Antibody side chains at the surface of an Oryza SKP1-like protein

A methionine on one strand of the Oryza SKP1-like protein, our target, meets both chains of the starting antibody Fv. Valines and a phenylalanine extend this nonpolar surface, while lysines and glutamates supply charge. Every structure and binding outcome described here is a computational prediction, with no measurement behind it.

Target sequence: MEGEDAVVPEAVAADAEKAEEKESGSRMITLKSNEGKAFVVTEASARQSTTIGHMIDDDCTREAVPLPNVDSKTLEKVIEYFDEHANNKADTDDEKAALDKFDKDFIGELDGDKTFLFHVTMAANYLHAQGLLDLTTQCIADTIKGKTPEEIRTAFNIAYDLTEEDQEEIKEEDAWAF

Starting design: VH: QVQLQESGPGLVKPSETLSLTCTVSGFLINRNFWHWVRQAPGKGLEWLGVISYEGDTTYNTPFTSRLTISVDTSKNQFSLKLSSVTAADTAVYYCARGKAVGFDHWGQGTLVTVSS VL: EIVLTQSPDFQSVTPKEKVTITCRASQSVDGNVHWYQQKPDQSPKLLIKHSDELLSGIPSRFSGSGSGTDFTLTINSLEAEDAATYYCQQTLELPLTFGQGTKLEIK

The predicted pose of the binder on its target:
């Protein structure tokens, strides 16, 4: 029996390392919204959330990951951001320009619906998705800048007209998620 | 506009390997999940398997020993090979894109007939 | 494996009438059922995702409902172009599975 069939330790180790590299970037992760709706994403997309990244590292994502603080409409929008930022590393000038254009278009859609912008911002906070949080909070800041106190009250009353229960629930969830 | 197109031989002899390629245009294959589905004449849809853009695969249980799905991101393509085919493998074969939810784009389908 | 059973297998319907197609899962899939339309000699087309969310460009006469194990696709005022086979699909667990299909014909 020639050594062709023998297991070569280094060759086996190399094959194992290749398998591990593939697994870290492209494994399927199922996220469940607070309504129980499932969204399938790559590991790279899910890792845009530091919180979910830690769950992946702890091997806690073999089953669907419940996100009790994120509704389906918000989660779908968050995943759009995650997918784009996972797959565009912004290594070349063309890639940087494409990602900048994506972010501009993405936030432009949210700027047209302030209640939804708020929900996406809160989801980014709950998920510790810093890039998304920075983008959305900058949009909120820009909305306020240069406005009179009366203009700000009007914009916030219209855009953020939440009940006392809604406001209290959001604060409790933020404290829990931190 | 995202488009998917299946290509490959339409006739395959029994015991040989069925080989198909899906070419994706209007979208880079470097994200999402890429599926193969087949439909025997007059029958329903049967999910065959899925590949991620980095090559991780999951196959439907009956096909785990015969099916290979592969991806070539440089050509923006993914492929199917089904070995040891019989007449029961005669079907229209579809490729499809799985965005986070459901299959939102499908190829036109290609009929593969397994016959002597 | 989650089995999806559609009912009826076949239905002949008069234009302008309401049509209801059901899909029953062998175990709970929460709201993770999607509906496809396949016209003769065409590929499937996604109509509804997550049980009740109509995709952009799909006519409003289509609607979906259900959660758990029982799901329904409704066409409120059937048009001749709706003659097709309809499939439900679950995406909660691998392997992904389809219902066996419901064929609609126009009288």
């Amino acid at each position: 029996m020639e050594g062709e069939d023998a297991v070569v330790p280094e060759a086996v180790a190399a094959d194992a390392e290749k398998a591990e590299e593939k697994e870290s970037g492209s494994r399927m992760i199922t996220l469940k919204s607070n309504e129980g709706k499932a969204f399938v994403v790559t590991e790279a997309s899910a890792r845009q959330s530091t919180t979910i990244g830690h769950m992946i590292d702890d091997d806690c994502t073999r089953e669907a990951v419940p996100l009790p603080n994120v509704d389906s409409k918000t989660l779908e929008k968050v995943i759009e951001y995650f997918d784009e930022h996972a797959n565009n590393k912004a290594d070349t000038d063309d890639e940087k320009a494409a990602l900048d254009k994506f972010d501009k278009d993405f936030i432009g859609e949210l700027d047209g619906d302030k209640t939804f912008l708020f929900h996406v911002t809160m989801a980014a906070n709950y998920l510790h998705a810093q890039g998304l949080l920075d983008l959305t909070t900058q949009c909120i800041a820009d909305t306020i800048k240069g406005k009179t106190p009366e203009e700000i009250r009007t914009a916030f009353n219209i855009a953020y007209d939440l009940t006392e229960e809604d406001q209290e629930e959001i604060k409790e969830e933020d404290a829990w998620a931190f | 506009q995202v488009q998917l197109q299946e290509s490959g031989p339409g006739l395959v002899k029994p015991s040989e390997t069925l080989s198909l390629t899906c070419t994706v245009s209007g979208f880079l294959i470097n994200r999402n999940f890429w599926h193969w589905v087949r439909q025997a004449p007059g029958k329903g849809l049967e999910w065959l398997g899925v590949i991620s853009y980095e090559g991780d695969t999951t196959y439907n249980t009956p096909f785990t020993s015969r099916l290979t799905i592969s991806v070539d991101t440089s050509k923006n393509q993914f492929s199917l090979k089904l070995s040891s085919v019989t007449a029961a493998d005669t079907a229209v074969y579809y490729c499809a894109r799985g965005k986070a939810v459901g299959f939102d784009h499908w190829g036109q389908g290609t009929l593969v007939t397994v016959s002597s | 494996e989650i089995v999806l059973t559609q009912s009826p297998d076949f239905q002949s319907v008069t234009p302008k009438e309401k049509v209801t197609i059901t899909c029953r899962a062998s175990q709970s899939v929460d709201g993770n059922v999607h509906w496809y339309q396949q016209k003769p000699d065409q590929s499937p087309k996604l109509l509804i995702k997550h049980s009740d969310e109509l995709l952009s460009g799909i006519p409003s006469r289509f609607s979906g409902s259900g959660s758990g194990t029982d799901f329904t696709l409704t066409i409120n005022s059937l048009e001749a172009e709706d003659a097709a086979t309809y499939y439900c699909q679950q995406t909660l667990e691998l392997p992904l599975t389809f219902g066996q299909g419901t064929k609609l014909e126009i009288k």

Numbering runs sequentially along each chain, without an antibody scheme. The methionine is target Met28, which initially lies against heavy-chain Phe33 and light-chain Leu94. Each design is made from, and compared with, the best so far, called the working design.

1. With isoleucine in place of light-chain Asp30, predicted affinity is far lower. In CDR-L1, the aspartate forms a salt bridge with target Lys32, which a nonpolar side chain cannot do. That loss is a plausible cause, but the mutant cannot be placed reliably on the target, so its contacts are unknown. Aspartate stays.

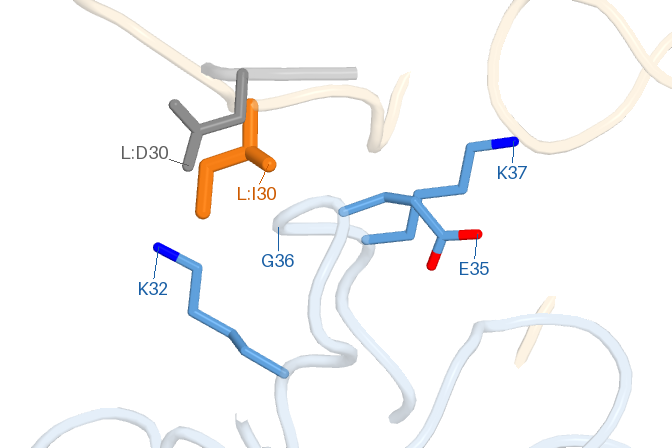
Isoleucine (orange) in place of light-chain Asp30 (gray), overlaid on the earlier pose, with target Lys32, Glu35 and Lys37 (blue). In every panel, a dashed line is a polar contact in that particular model; the text goes by what most predictions agree on, which may be fewer bonds.

2. Threonine in place of heavy-chain Ser52 leaves predicted affinity about the same. This CDR-H2 serine touches and hydrogen-bonds to target Ser26, whereas threonine finds no steady partner and the pose shifts. The serine's bond appears dispensable, but the mutation offers no gain and is set aside.

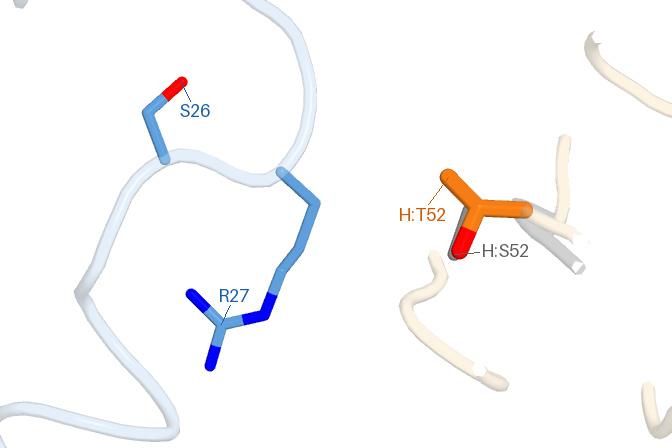
Threonine in place of heavy-chain Ser52, with target Ser26 and Arg27.

3. Methionine in place of heavy-chain Ala100 is predicted to weaken binding. The CDR-H3 alanine rests on target Phe39 and shares a backbone hydrogen bond with target Val40. Methionine keeps the first contact and reaches target Ile79, but the pose moves and the bond disappears. The longer side chain may fit poorly against this strand, and alanine is retained.

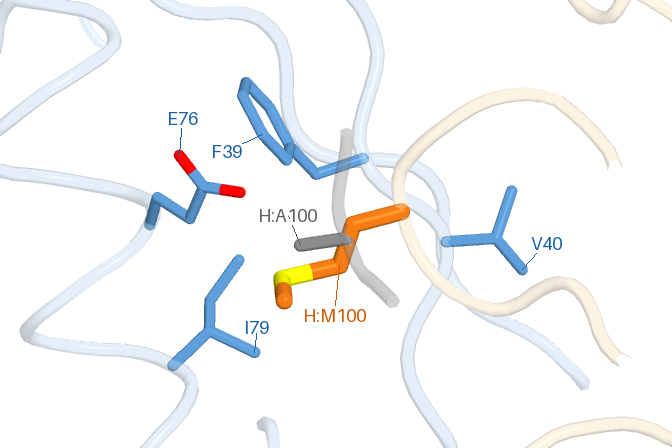
Methionine in place of heavy-chain Ala100, with target Phe39, Val40 and Ile79.

4. Leucine in place of light-chain Gly31 is predicted to strengthen binding. Glycine makes no lasting contact from CDR-L1, while leucine lies against target Glu35 and Lys37. Charged residues have hydrocarbon stems, and covering them may explain the gain, which comes even as the pose shifts and light-chain Asp52 loses its salt bridge to target Lys37. This becomes the working design.

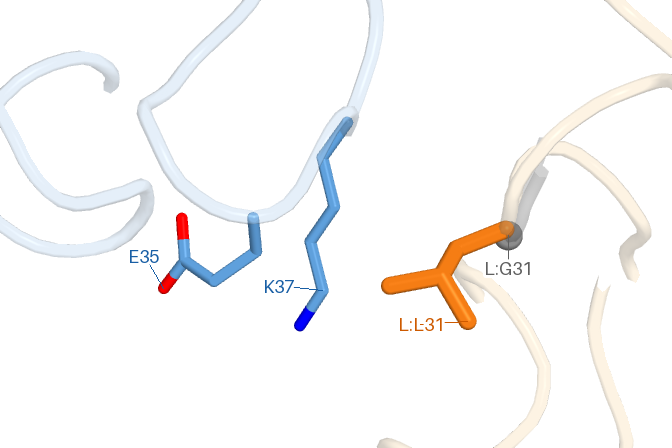
Leucine in place of light-chain Gly31, with target Glu35 and Lys37.

5. A design with valine in place of heavy-chain Asp56, proline in place of heavy-chain Gly102 and histidine in place of light-chain Leu96 outperforms the working design in silico. In CDR-H2, valine trades the aspartate's hydrogen bond to the target Arg27 backbone for packing across target Ser26, Arg27 and Met28. The CDR-H3 proline, like the glycine, has no steady target contact, and the CDR-L3 histidine gains only a glancing one with target Val40. Meanwhile, heavy-chain Val101 leaves target Phe39, and light-chain Lys49 loses its salt bridge to target Glu76. The new packing may help, but no mutation can be credited alone. All three are carried forward.

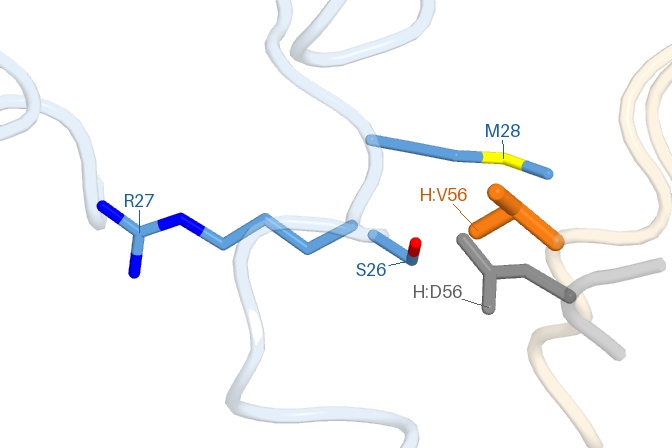
Valine in place of heavy-chain Asp56, with target Ser26, Arg27 and Met28.

6. Leucine in place of heavy-chain Phe33, proline in place of heavy-chain Ala100 and glutamate in place of light-chain Leu55 together leave predicted affinity essentially unchanged. The CDR-H1 phenylalanine spans target Met28, Val40, Val41 and Thr42, of which leucine retains Met28 and Val40. Proline keeps the alanine's contact with target Phe39 and adds target Val40, while light-chain position 55 in CDR-L2 stays unengaged. A loss and a gain may cancel. None of the mutations is kept.

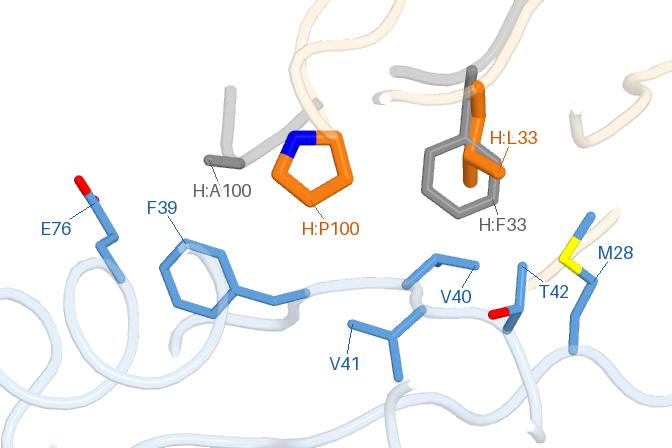
Leucine in place of heavy-chain Phe33 and proline in place of heavy-chain Ala100, with target Met28 and Phe39 through Thr42.

7. With glutamate in place of heavy-chain Phe33, tryptophan in place of heavy-chain Glu54 and aspartate in place of light-chain Asn32, predicted affinity is much lower. Beforehand, the phenylalanine covers the patch around target Met28, and the CDR-H2 glutamate skims target Thr42, Ala44 and Ala86. The CDR-L1 asparagine packs against target Lys37 and Ala38 and hydrogen-bonds to the backbone of target Gly36 and Ala38. No trustworthy pose emerges for the mutant. Charge on a nonpolar patch, added bulk or the loss of an amide donor could each contribute, and the design is dropped.

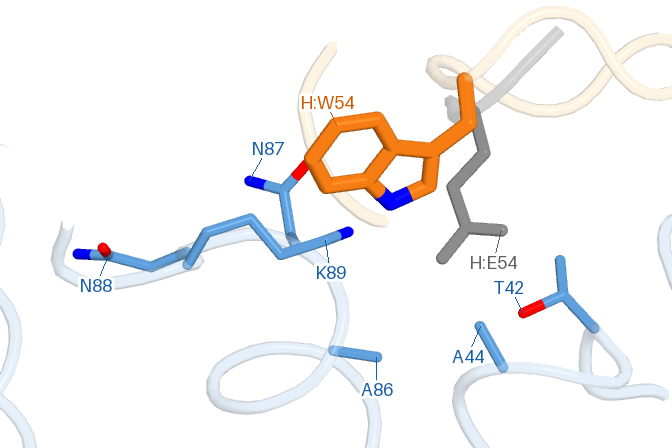
Tryptophan in place of heavy-chain Glu54, overlaid on the earlier pose, with target Thr42, Ala44, Ala86 and Asn87.

8. Combining tyrosine in place of heavy-chain Phe33, glutamine in place of heavy-chain Glu54 and phenylalanine in place of light-chain Thr91 gives a design that underperforms in silico. Tyrosine loses target Val40, glutamine gains packing and a hydrogen bond at target Thr42, and light-chain position 91 in CDR-L3 still only grazes target Ala38. Hydrogen bonds appear elsewhere, to target Asp83 and Thr30, but heavy-chain Val50 and Val56 lose target Met28 and Arg27, respectively. The polar gains may not repay the lost packing, although the mutations' effects cannot be separated. The working design stands.

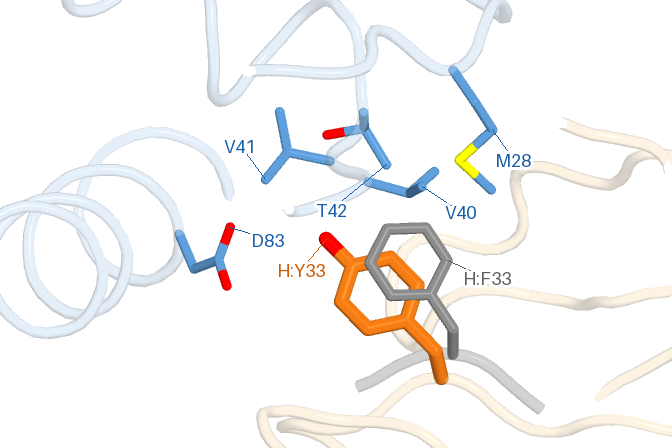
Tyrosine in place of heavy-chain Phe33, with target Met28, Val40, Val41, Thr42 and Asp83.

9. Arginine in place of heavy-chain Asn30 makes little difference to predicted affinity. This CDR-H1 position loses its backbone hydrogen bond to target Asn87, and light-chain Leu31 slips off target Glu35. Perhaps in compensation, heavy-chain Glu54 meets target Asn87 and heavy-chain Val56 meets target Thr42. Asparagine remains.

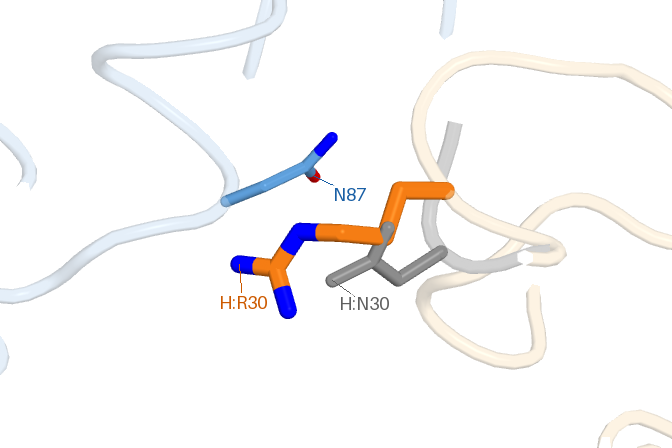
Arginine in place of heavy-chain Asn30, with target Asn87.

10. Tyrosine in place of light-chain Leu31 lowers predicted affinity. Leucine sits against target Glu35 and Lys37, whereas tyrosine merely brushes them and target Gly36. Taken with the glycine comparison, this suggests that a medium aliphatic side chain fits better than either no side chain or a large, flat ring. Leucine is retained.

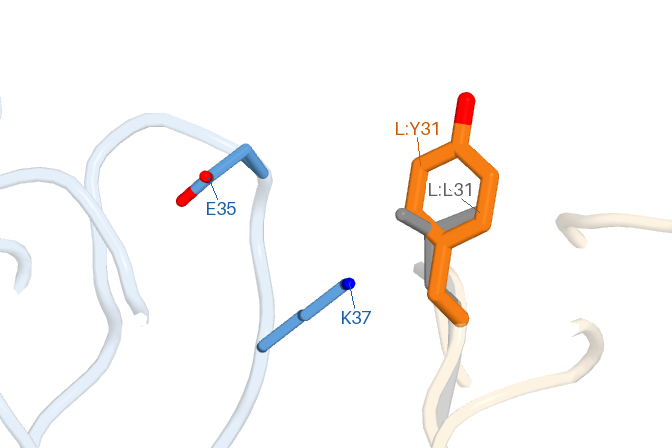
Tyrosine in place of light-chain Leu31, with target Glu35 and Lys37.

11. Threonine in place of heavy-chain Ser52, now on the current working design, performs about equally in silico. It firms up the serine's faint contacts with target Met28 and Thr42. Heavy-chain Lys99 gains a hydrogen bond to the target Val40 backbone, but heavy-chain Ala100 leaves target Phe39. These changes seem to balance, and serine stays.

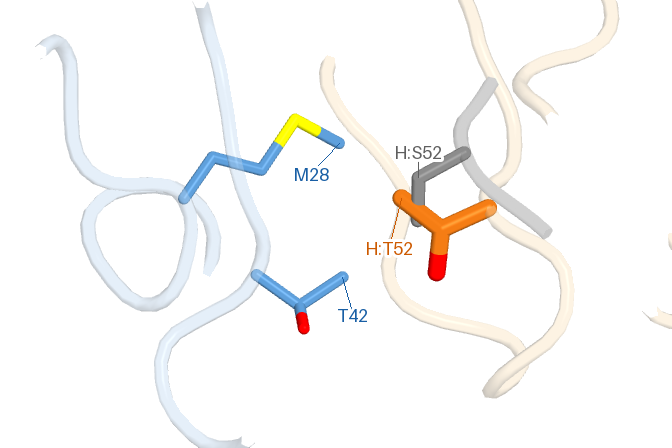
Threonine in place of heavy-chain Ser52, with target Met28 and Thr42.

12. With phenylalanine in place of light-chain Leu94, predicted affinity is higher. From CDR-L3, leucine hardly reaches target Met28, while the ring settles against both target Met28 and Val40. Its broader face probably buries more of this nonpolar patch. The mutation joins the working design.

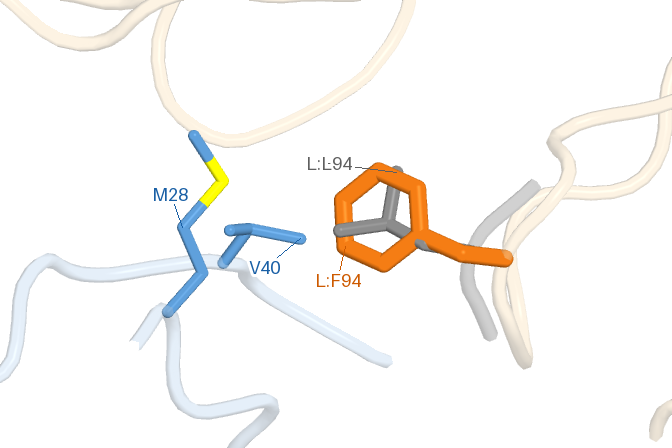
Phenylalanine in place of light-chain Leu94, with target Met28 and Val40.

13. Tyrosine in place of light-chain Leu92 is predicted to weaken binding. This CDR-L3 leucine lightly touches target Thr30, Lys32, Ala38 and Ala64, and tyrosine keeps only a faint contact with the lysine. Such marginal contacts do not clearly explain the decline. Leucine stays.

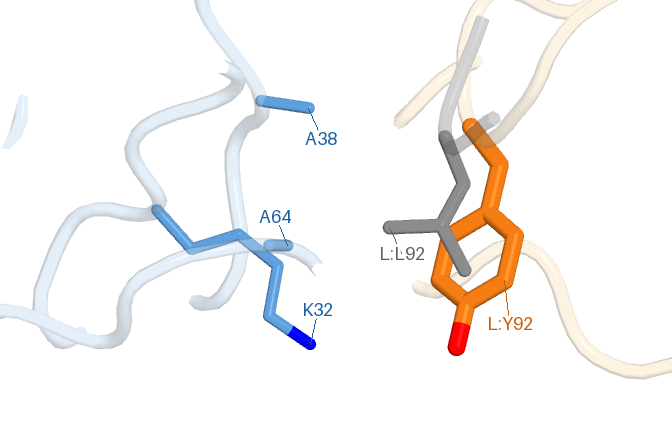
Tyrosine in place of light-chain Leu92, with target Lys32, Ala38 and Ala64.

14. With leucine in place of heavy-chain Tyr53, predicted affinity holds roughly level. The CDR-H2 tyrosine leans on target Thr42 and Asn87, and leucine retains only the latter. The ring's extra reach apparently adds little. The working design is unchanged.

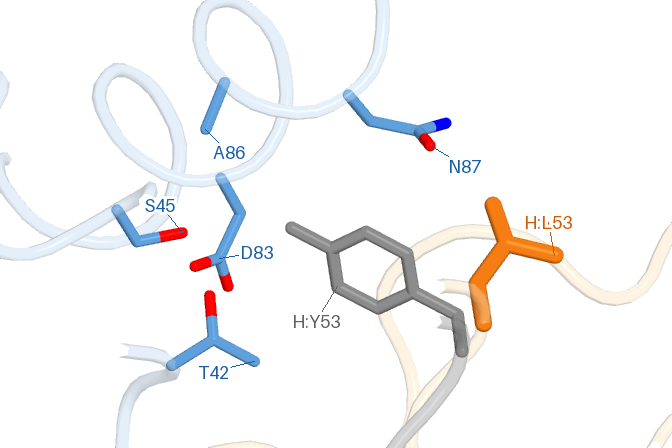
Leucine in place of heavy-chain Tyr53, with target Thr42, Ser45 and Asn87.

15. Glutamine in place of light-chain Glu53 has no clear effect on predicted affinity. The CDR-L2 salt bridge to target Lys37 becomes a hydrogen bond, while heavy-chain Tyr53 gains a hydrogen bond to target Ser45 and heavy-chain Glu54 packs against target Thr42. A neutral polar partner may therefore suffice here. The mutation is not adopted.

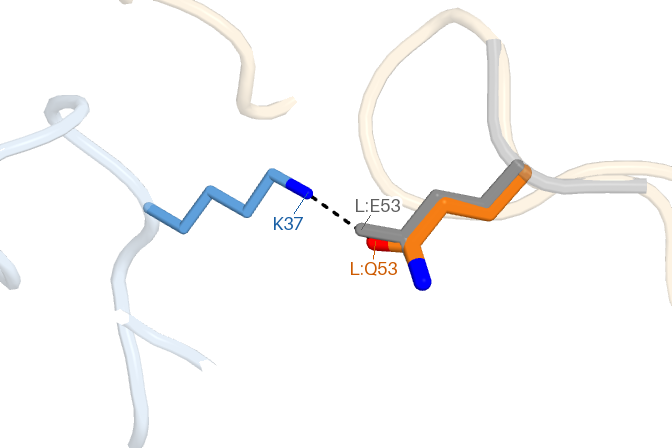
Glutamine in place of light-chain Glu53, with target Lys37.

The best overall is design 12, with a confidently modelled interface and far higher predicted affinity than the start. It carries heavy-chain Val56 and Pro102 with light-chain Leu31, Phe94 and His96.

Final design: VH: QVQLQESGPGLVKPSETLSLTCTVSGFLINRNFWHWVRQAPGKGLEWLGVISYEGVTTYNTPFTSRLTISVDTSKNQFSLKLSSVTAADTAVYYCARGKAVPFDHWGQGTLVTVSS VL: EIVLTQSPDFQSVTPKEKVTITCRASQSVDLNVHWYQQKPDQSPKLLIKHSDELLSGIPSRFSGSGSGTDFTLTINSLEAEDAATYYCQQTLEFPHTFGQGTKLEIK

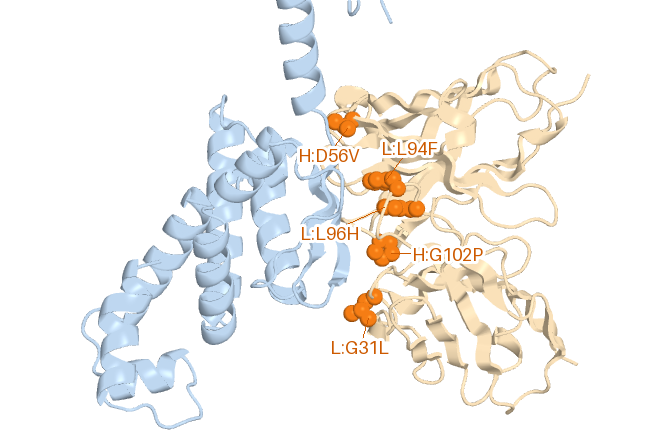
The final complex, with the target pale blue, the binder pale orange and side chains that differ from the start as orange spheres.

The predictions favor nonpolar cover over target Met28 and its neighbors, supplied by heavy-chain Phe33, Val50 and Val56 and light-chain Phe94, though only the last shows its benefit in isolation. They also favor leucine at light-chain position 31, against target Glu35 and Lys37, and a compact residue at heavy-chain position 100, beside target Phe39.

Among polar contacts, the models support keeping light-chain Asp30 opposite target Lys32, while light-chain position 53 accepts an acid or an amide. The favored interface also keeps hydrogen bonds from light-chain Asn32 and His50 to the target backbone, and salt bridges from heavy-chain Arg31 to target Glu84 and light-chain Lys49 to target Glu76, none of them tested alone. The predictions argue against isoleucine at light-chain position 30, tyrosine at light-chain positions 31 and 92, methionine at heavy-chain position 100 and, on the weaker evidence of combined mutations, added charge or polarity at heavy-chain position 33.